# Side-chain replacements in a minibinder against a bacterial SIS domain protein

The binder covers a patch of helices and adjoining loops on a bacterial SIS domain-containing protein, where hydrophobic side chains lie among polar and charged ones. All structures and binding outcomes described here are computed, and none has experimental support.

Target sequence: MDYKKDIAKYFERVKATIDKVSIDDLNNLLNLLNQARDNGKFVFICGNGGSASTASHYCCDFNKGISSEQESKFRFVCLSDNMPSMMAYANDFCWEEIFVGPLRNLFNPGDYVIGISGSGNSSNVIKALQYANENGGVSIGITGYDGGMIKQISQHNVHVPVMDMQISEDLHLMLDHCMMSILCKYGEQR

Starting binder sequence: MDDYSGYSPDLLAMLIRAQLKKLRKAEENGDEEARRKARYFLDSFSRSSPEARRLLEEALREYRQ

This is the structural model for those sequences.
Amino acid sequence: MDYKKDIAKYFERVKATIDKVSIDDLNNLLNLLNQARDNGKFVFICGNGGSASTASHYCCDFNKGISSEQESKFRFVCLSDNMPSMMAYANDFCWEEIFVGPLRNLFNPGDYVIGISGSGNSSNVIKALQYANENGGVSIGITGYDGGMIKQISQHNVHVPVMDMQISEDLHLMLDHCMMSILCKYGEQR
Amino acid sequence: MDDYSGYSPDLLAMLIRAQLKKLRKAEENGDEEARRKARYFLDSFSRSSPEARRLLEEALREYRQ
Repeated sequence: MDYKKDIAKYFERVKATIDKVSIDDLNNLLNLLNQARDNGKFVFICGNGGSASTASHYCCDFNKGISSEQESKFRFVCLSDNMPSMMAYANDFCWEEIFVGPLRNLFNPGDYVIGISGSGNSSNVIKALQYANENGGVSIGITGYDGGMIKQISQHNVHVPVMDMQISEDLHLMLDHCMMSILCKYGEQR
Repeated sequence: MDDYSGYSPDLLAMLIRAQLKKLRKAEENGDEEARRKARYFLDSFSRSSPEARRLLEEALREYRQ
């Protein structure tokens, strides 16, 4: 089977999508995250499936990758990392509670919540973001497709405008590595 | 277009409050695009759940007061 044309077409779609991501919105996200770090705020982050993996990866990259050689430390907490907690909330309450449930125990006014969702309509992610909105926090959506409800309710958003789940997820991780590359560069001035 | 029938009544009520707040702000600011977006989501909720439609109808009566 010859897949070469299909492979090339996928990469062309990825390149076209990269050009559509707002540099201004990503720059705003970088500055928001620096503010969270400088003010000692927690950054809670969540997502489902591949976006759970991406949320966990952000925590590794910000907490260890950027922060390990710096005086000022990021405080990312991935709500998708505690599988027993998610299972307990899903079993004892409902699927919508798996992120906002533990968030209620940990969140303080001024803290940040990042929700990652390709569709923009993941109910458990929406509930966590809206909790931040209602409790003096900062809500940030990272979305694909048309952005859905998450883009509508988040105070800040970085949007990947593509009607494709895999390409949305690809770029959501690229945003992490882009930000890490930039912040490591400036951190090395120490 | 979007189907929110899988959302719980509590989540739908939460989202209706959020959208009505955005609608009020859009009307105060004269932001026609924000107004249309808020109406789009409220209409989508209304089509997805009888409970959301009832809550929206109640909220809109109060909104106009």

The 65-residue minibinder initially meets the target through its N-terminal loop and first two helices. The loop reaches the target's Glu96, Asn121, Ser123, Ile126 and Met149. Helix 1 runs past Lys127, Gln130 and Glu134 towards Gln152, while helix 2 rests against Met149 and Gln152. Throughout, residues numbered up to 65 belong to the binder, and higher numbers to the target. Each step modifies the running best and is compared with it.

## Y7F and K22A

The binder's loop residue Tyr7 lies against the target's Ser123 and Ile126 and hydrogen-bonds to the Asn121 backbone. Lys22, in helix 1, contacts Gln152 and bonds to its backbone. Per the model, replacing them with phenylalanine and alanine probably enhances recognition of the target, and this design becomes the running best.

Phe7 keeps the ring's packing, Ala22 makes no lasting contact, and new packing appears between Tyr4 and Asn121 and between Gln19 and Met149. Both lost hydrogen bonds seem dispensable, although neither replacement can be credited alone.

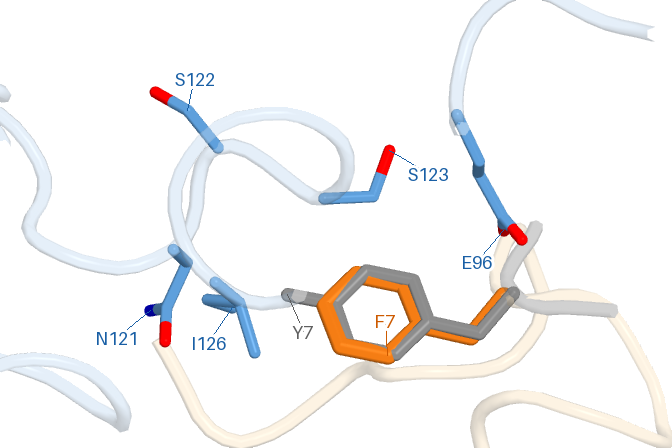
Y7F near the target's Asn121, Ser123 and Ile126, with the old side chain gray, the new one orange and target residues blue. These views use one predicted model apiece and draw its polar contacts as dashes; the discussion ignores those that don't recur across predictions.

## F7R and M14E

Phe7 rests on Ser123 and Ile126, and Met14 of helix 1 on Lys127 and Gln130. In this binder, arginine and glutamate at these positions sharply reduce predicted binding, and the pair is discarded.

The model cannot place the variant with confidence. Putting charges where nonpolar side chains lay against the target is plausibly costly, but their separate effects are unknown.

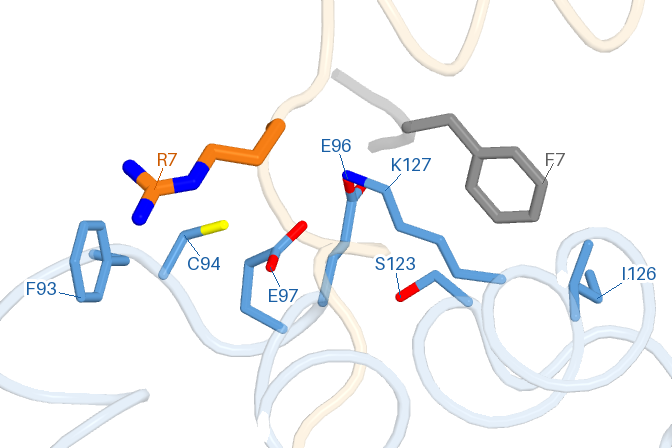
F7R, overlaid on the earlier pose, near the target's Glu96, Ser123, Ile126 and Lys127.

## Y4N

Tyr4, in the loop, both hydrogen-bonds to Asn121 and leans against it. Were the binder to take on Y4N, the expected result would be a large loss of binding, so tyrosine stays.

No reliable pose emerges. Asparagine can form hydrogen bonds, but probably lacks the reach and broad surface of the tyrosine ring.

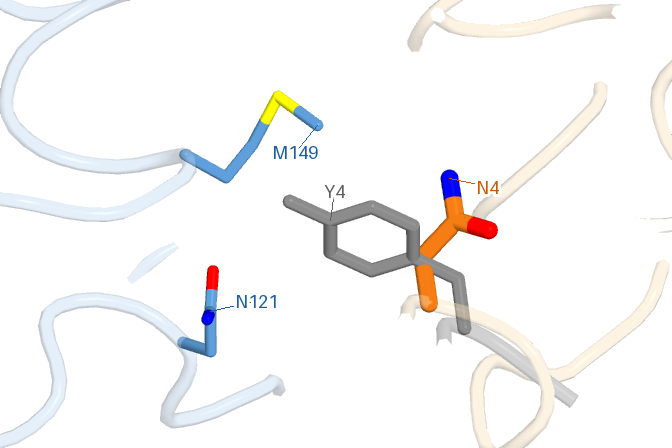
Y4N beside the target's Asn121 and Met149.

## A18G and A38E

Ala18 in helix 1 grazes Gln130, and Ala38 in helix 2 grazes Gln152. Under A18G and A38E, the modelled interface becomes much weaker, and neither is kept.

Gly18 still skims Gln130, while Glu38 finds no stable partner. Leu15 gains Ile153, but Tyr4 loses Asn121 and Gln19 loses Met149. Glycine may loosen helix 1, or glutamate may disturb the fit of helix 2.

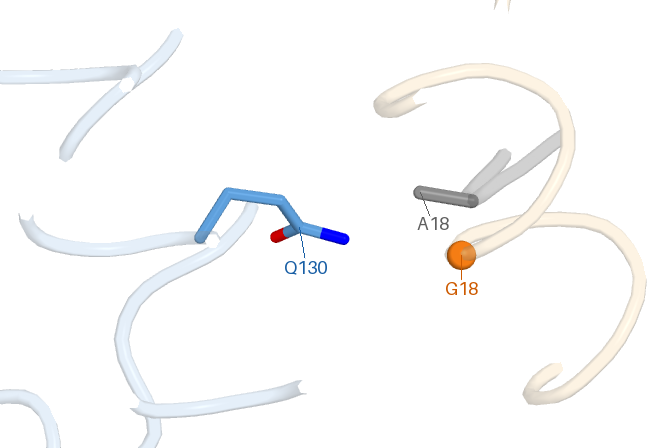
A18G beside the target's Gln130.

## Y4T

This step puts threonine in place of Tyr4, the loop's packing and hydrogen-bonding partner for Asn121. Per the model, Y4T probably impairs recognition severely, and it is set aside.

Again the binder's placement is uncertain. A hydroxyl on a short side chain appears to be no substitute for one carried on a ring.

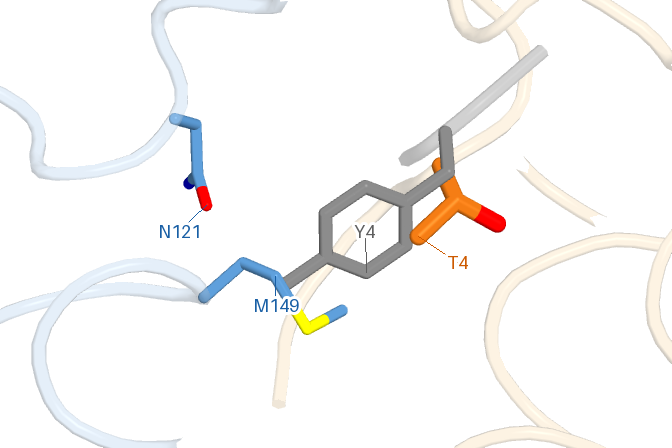
Y4T beside the target's Asn121 and Met149.

## F7T and F41Q

Phe7 covers Ser123 and Ile126, while Phe41 in helix 2 covers Gly148, Met149 and Gln152. In this binder, F7T with F41Q greatly reduces computed binding, leaving the running best unchanged.

The complex has no trustworthy pose. Exchanging both rings for smaller polar groups probably removes hydrophobic packing from separate parts of the site at once.

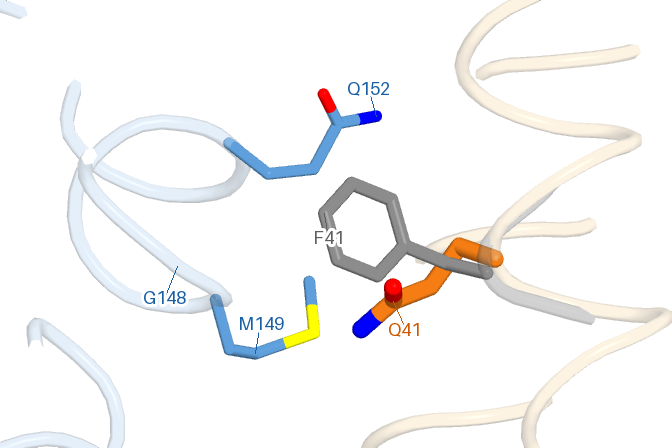
F41Q, overlaid on the earlier pose, near the target's Gly148, Met149 and Gln152.

## M14L and K37L

Met14 lies along Lys127 and Gln130, and Lys37 in helix 2 sits near the similarly charged Lys151. Were the binder to take on leucine at both positions, the predicted result would be a loss of binding, so the pair is dropped.

Leu14 retains only Gln130, Leu37 brushes Gln152, and Gln19 leaves Met149. Any relief of charge repulsion seems insufficient, perhaps because branched leucine fits less well than flexible methionine.

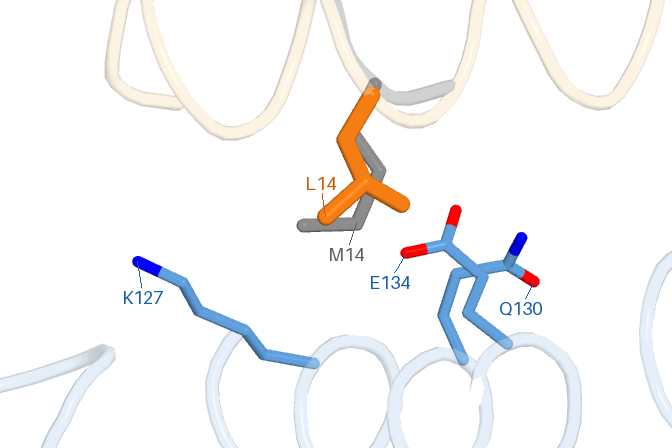
M14L near the target's Lys127, Gln130 and Glu134.

## A18V

Ala18 makes only glancing contact with Gln130. Under A18V, the interface is predicted to become stronger, and valine enters the running best.

Val18 lightly touches both Gln130 and Ile153, and the binder's Leu11 now packs against Lys127. The extra methyl groups probably occupy spare room and settle helix 1 against the target. As the only replacement in this step, A18V accounts for the gain.

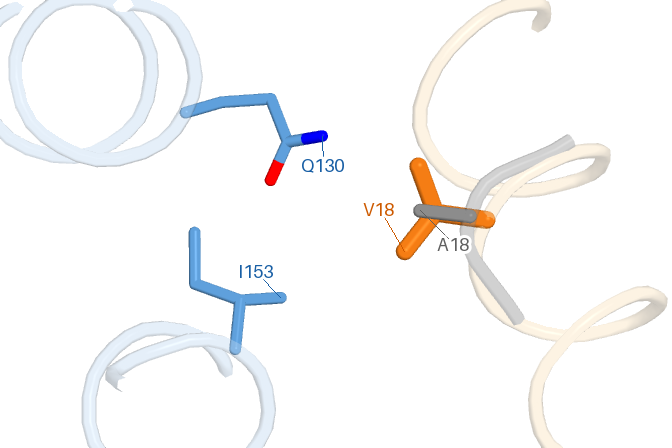
A18V between the target's Gln130 and Ile153.

## S8R, L15F and A38Y

Ser8, in the loop, hydrogen-bonds to Glu96 through both backbone and side chain. Leu15 in helix 1 sits against Ile126 and Met149, and Ala38 skims Gln152. Per the model, these replacements together probably impair recognition heavily, and none is carried forward.

No dependable pose is found. Each new side chain is larger, so crowding is plausible, as is loss of the serine's bond to Glu96.

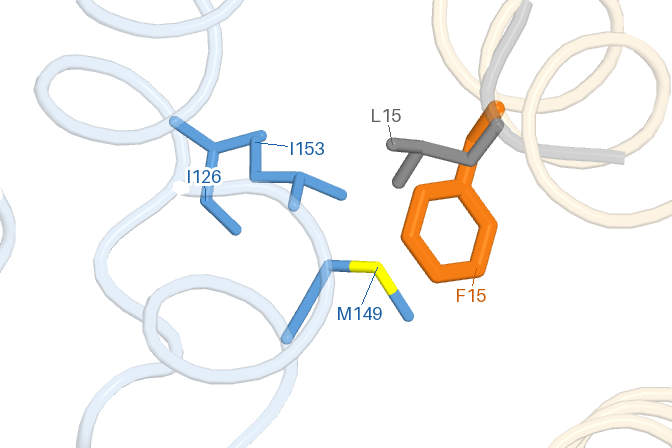
L15F, overlaid on the earlier pose, near the target's Ile126, Met149 and Ile153.

## F7Y and A38Y

Phe7 packs against Ser123 and Ile126, while Ala38 only just reaches Gln152. In this binder, tyrosine at both positions markedly reduces predicted binding, and the variant is discarded.

Tyr7 recovers its bond to the Asn121 backbone and Tyr38 rests on Gln152, yet Tyr4 loses Asn121 and Leu11 loses Lys127. The new contacts seem to come at the expense of existing ones. Bulk at position 38 may shift the binder, although the hydroxyl at position 7 could also contribute.

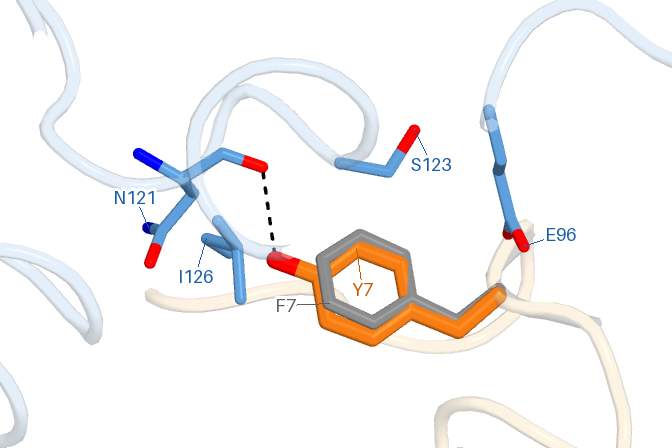
F7Y near the target's Asn121, Ser123 and Ile126.

## D2P, L12T and A52G

Asp2, in the loop, hydrogen-bonds to Asn121 but lies near the negative charge of Asp146. Leu12 in helix 1 and Ala52 in helix 3 have no persistent target contact. Were the binder to take on all three replacements, the computed result would be improved binding, making this the running best.

Pro2 just touches Asn121, while Thr12 and Gly52 stay clear of the target. Removing the repulsion and stiffening the loop could explain the gain, but D2P is not tested alone.

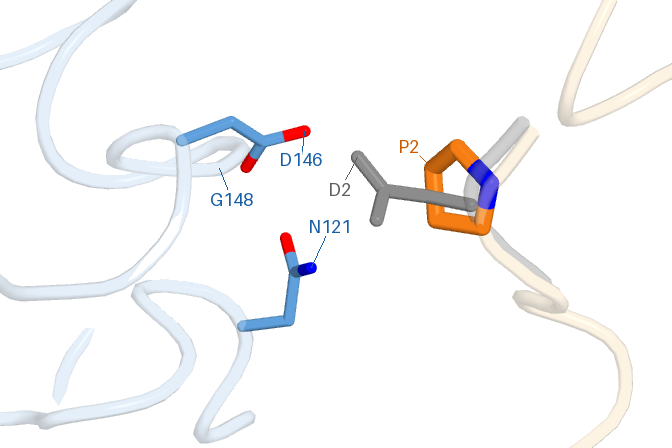
D2P near the target's Asn121, Asp146 and Gly148.

## G6S and L15T

Gly6, in the loop, grazes Glu96, and Leu15 packs between Ile126 and Met149. Under G6S and L15T, the predicted interface becomes far weaker, so both are rejected.

Ser6 touches Glu96 just as lightly, but Thr15 scarcely reaches either hydrophobic partner, and renewed packing of Gln19 on Met149 does not compensate. Lost nonpolar contact is the likelier cause, though serine may also restrict the loop.

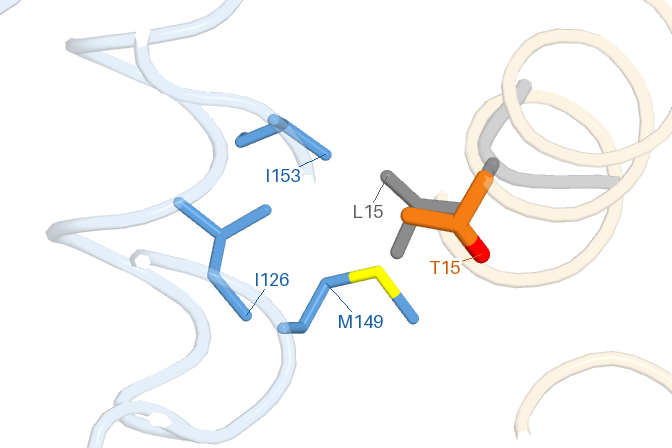
L15T near the target's Ile126, Met149 and Ile153.

## Y4F and K37S

Tyr4 now packs against Asn121 and Met149 while bonding to Asn121, and Lys37 remains near Lys151. Per the model, Y4F with K37S probably impairs recognition, and the running best stands.

Phe4 preserves the packing without the hydrogen bond, and Ser37 brushes Gln152. Leu15 loses Met149, and Gln19 no longer packs on Gln152. The tyrosine hydroxyl may matter, but so may Lys37, since both variants that replace it fare worse.

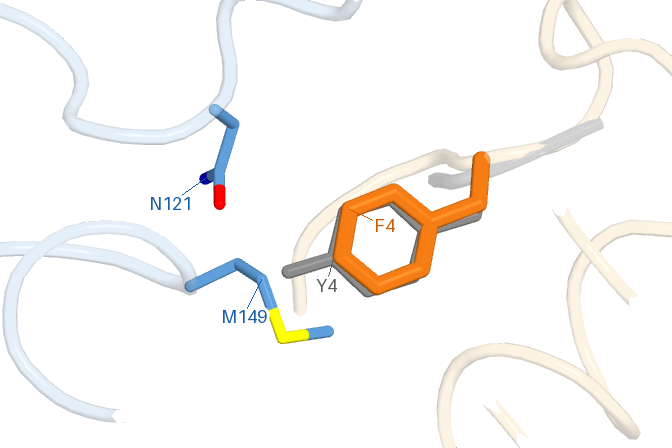
Y4F beside the target's Asn121 and Met149.

## M14W and F41T

Met14 now rests on Gln130, and Phe41 spans Gly148, Met149 and Gln152. In this binder, M14W with F41T strongly reduces modelled binding, and neither is retained.

Trp14 keeps Gln130, adds Ile153 and hydrogen-bonds to Glu134, whereas Thr41 holds only Met149. Tyr4 loses Asn121, and Gln19 loses its packing on Gln152. The missing ring at position 41 may outweigh the new contacts, or tryptophan may itself displace the binder.

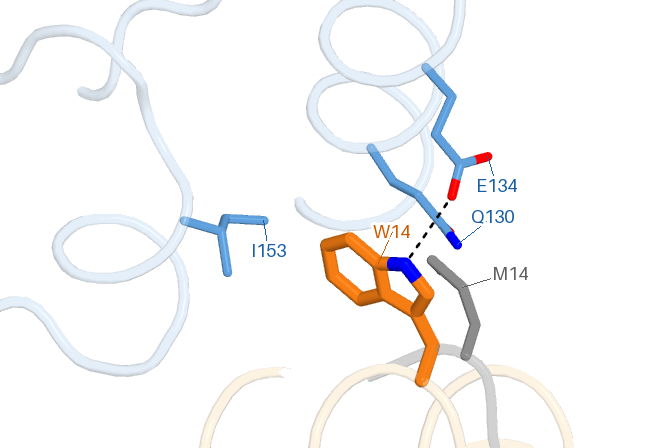
M14W near the target's Gln130, Glu134 and Ile153.

## F41Y

The ring of Phe41 lies over Gly148, Met149 and Gln152. Were the binder to take on F41Y, the expected result would be weaker binding, so phenylalanine remains.

Tyr41 keeps these contacts and adds a hydrogen bond to the Gly148 backbone, so the contacts do not explain the decline. Stripping water from the hydroxyl may cost more than the bond returns.

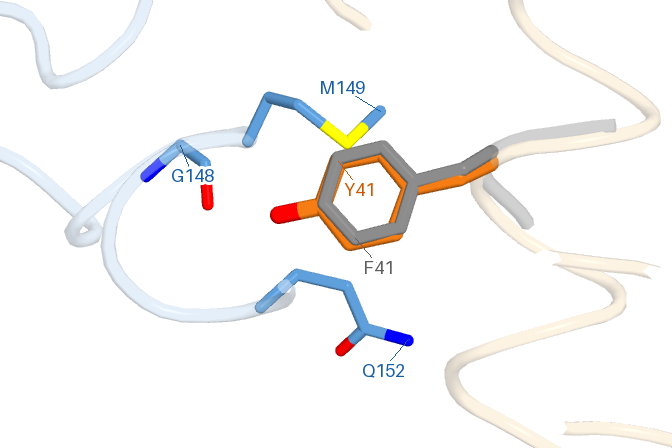
F41Y against the target's Gly148, Met149 and Gln152.

## D10E and L20F

Neither Asp10 nor Leu20, both in helix 1, has a lasting target contact. Under D10E and L20F, the predicted interface becomes neither appreciably stronger nor weaker, and the pair is not adopted.

Glu10 forms a salt bridge with Lys127, while Phe20 stays out of contact. The bridge may add little because water competes for both charges.

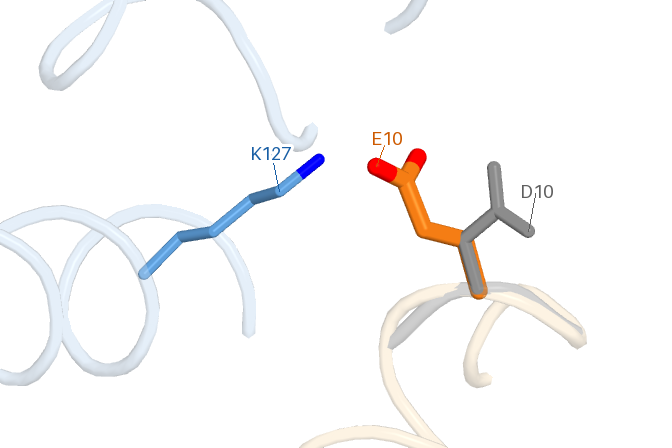
D10E beside the target's Lys127.

## N29A and R35K

Asn29 in helix 1 and Arg35 in helix 2 make no sustained contact with the target. Per the model, N29A and R35K probably leave recognition essentially intact, and the running best is kept.

Ala29 and Lys35 also remain outside the interface, which plausibly explains the tolerance.

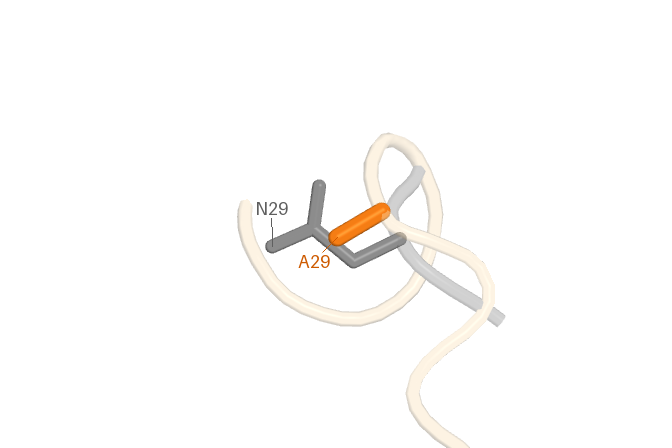
N29A, with no target residue near enough to be drawn.

## The resulting design and what the target asks of a binder

The best design overall carries D2P, Y7F, L12T, A18V, K22A and A52G. Its interface is confidently modelled, and its predicted binding is far better than that of the starting design.

Final binder sequence: MPDYSGFSPDLTAMLIRVQLKALRKAEENGDEEARRKARYFLDSFSRSSPEGRRLLEEALREYRQ

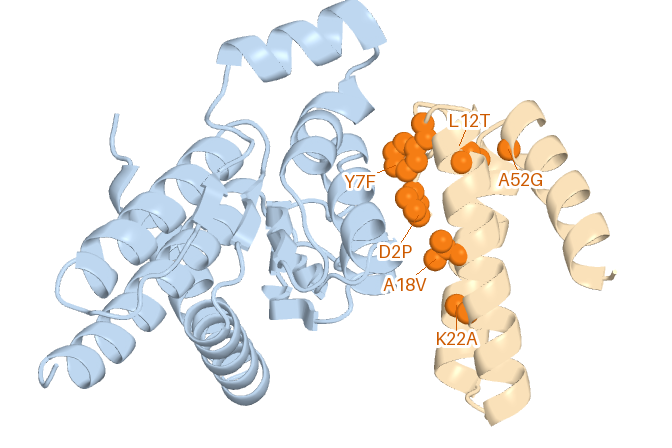
The final complex, with the target pale blue, the binder pale orange and side chains that differ from the start as orange spheres.

The predictions favor aromatic and aliphatic packing around the target's Ile126 and Met149. In the binder's loop, this means tyrosine at position 4 against Asn121 and Met149, and phenylalanine at position 7 over Ser123 and Ile126. In helix 1, Leu11 covers Glu96, Ser123 and Lys127, Met14 meets Gln130, Leu15 bridges Ile126 and Met149, and a modest hydrophobic group, Val18, approaches Ile153. In helix 2, Phe41 and Phe45 lie against Met149. Hydrogen bonds from Ser8 to Glu96 and from Gln19 to Gln152 complete the interface. Positions 11, 19 and 45 are never varied, and only positions 4, 18 and 41 are tested singly.

The predictions disfavor short polar side chains at position 4 and an added hydroxyl at position 41. With less certainty, they argue against small polar or charged replacements at positions 7, 14, 15 and 41, against enlarging Ala38, and against replacing Lys37. Avoiding an acid near Asp146 may help. Extra hydrogen bonds and salt bridges bring no dependable predicted gain, and are not worth disturbing the packing for.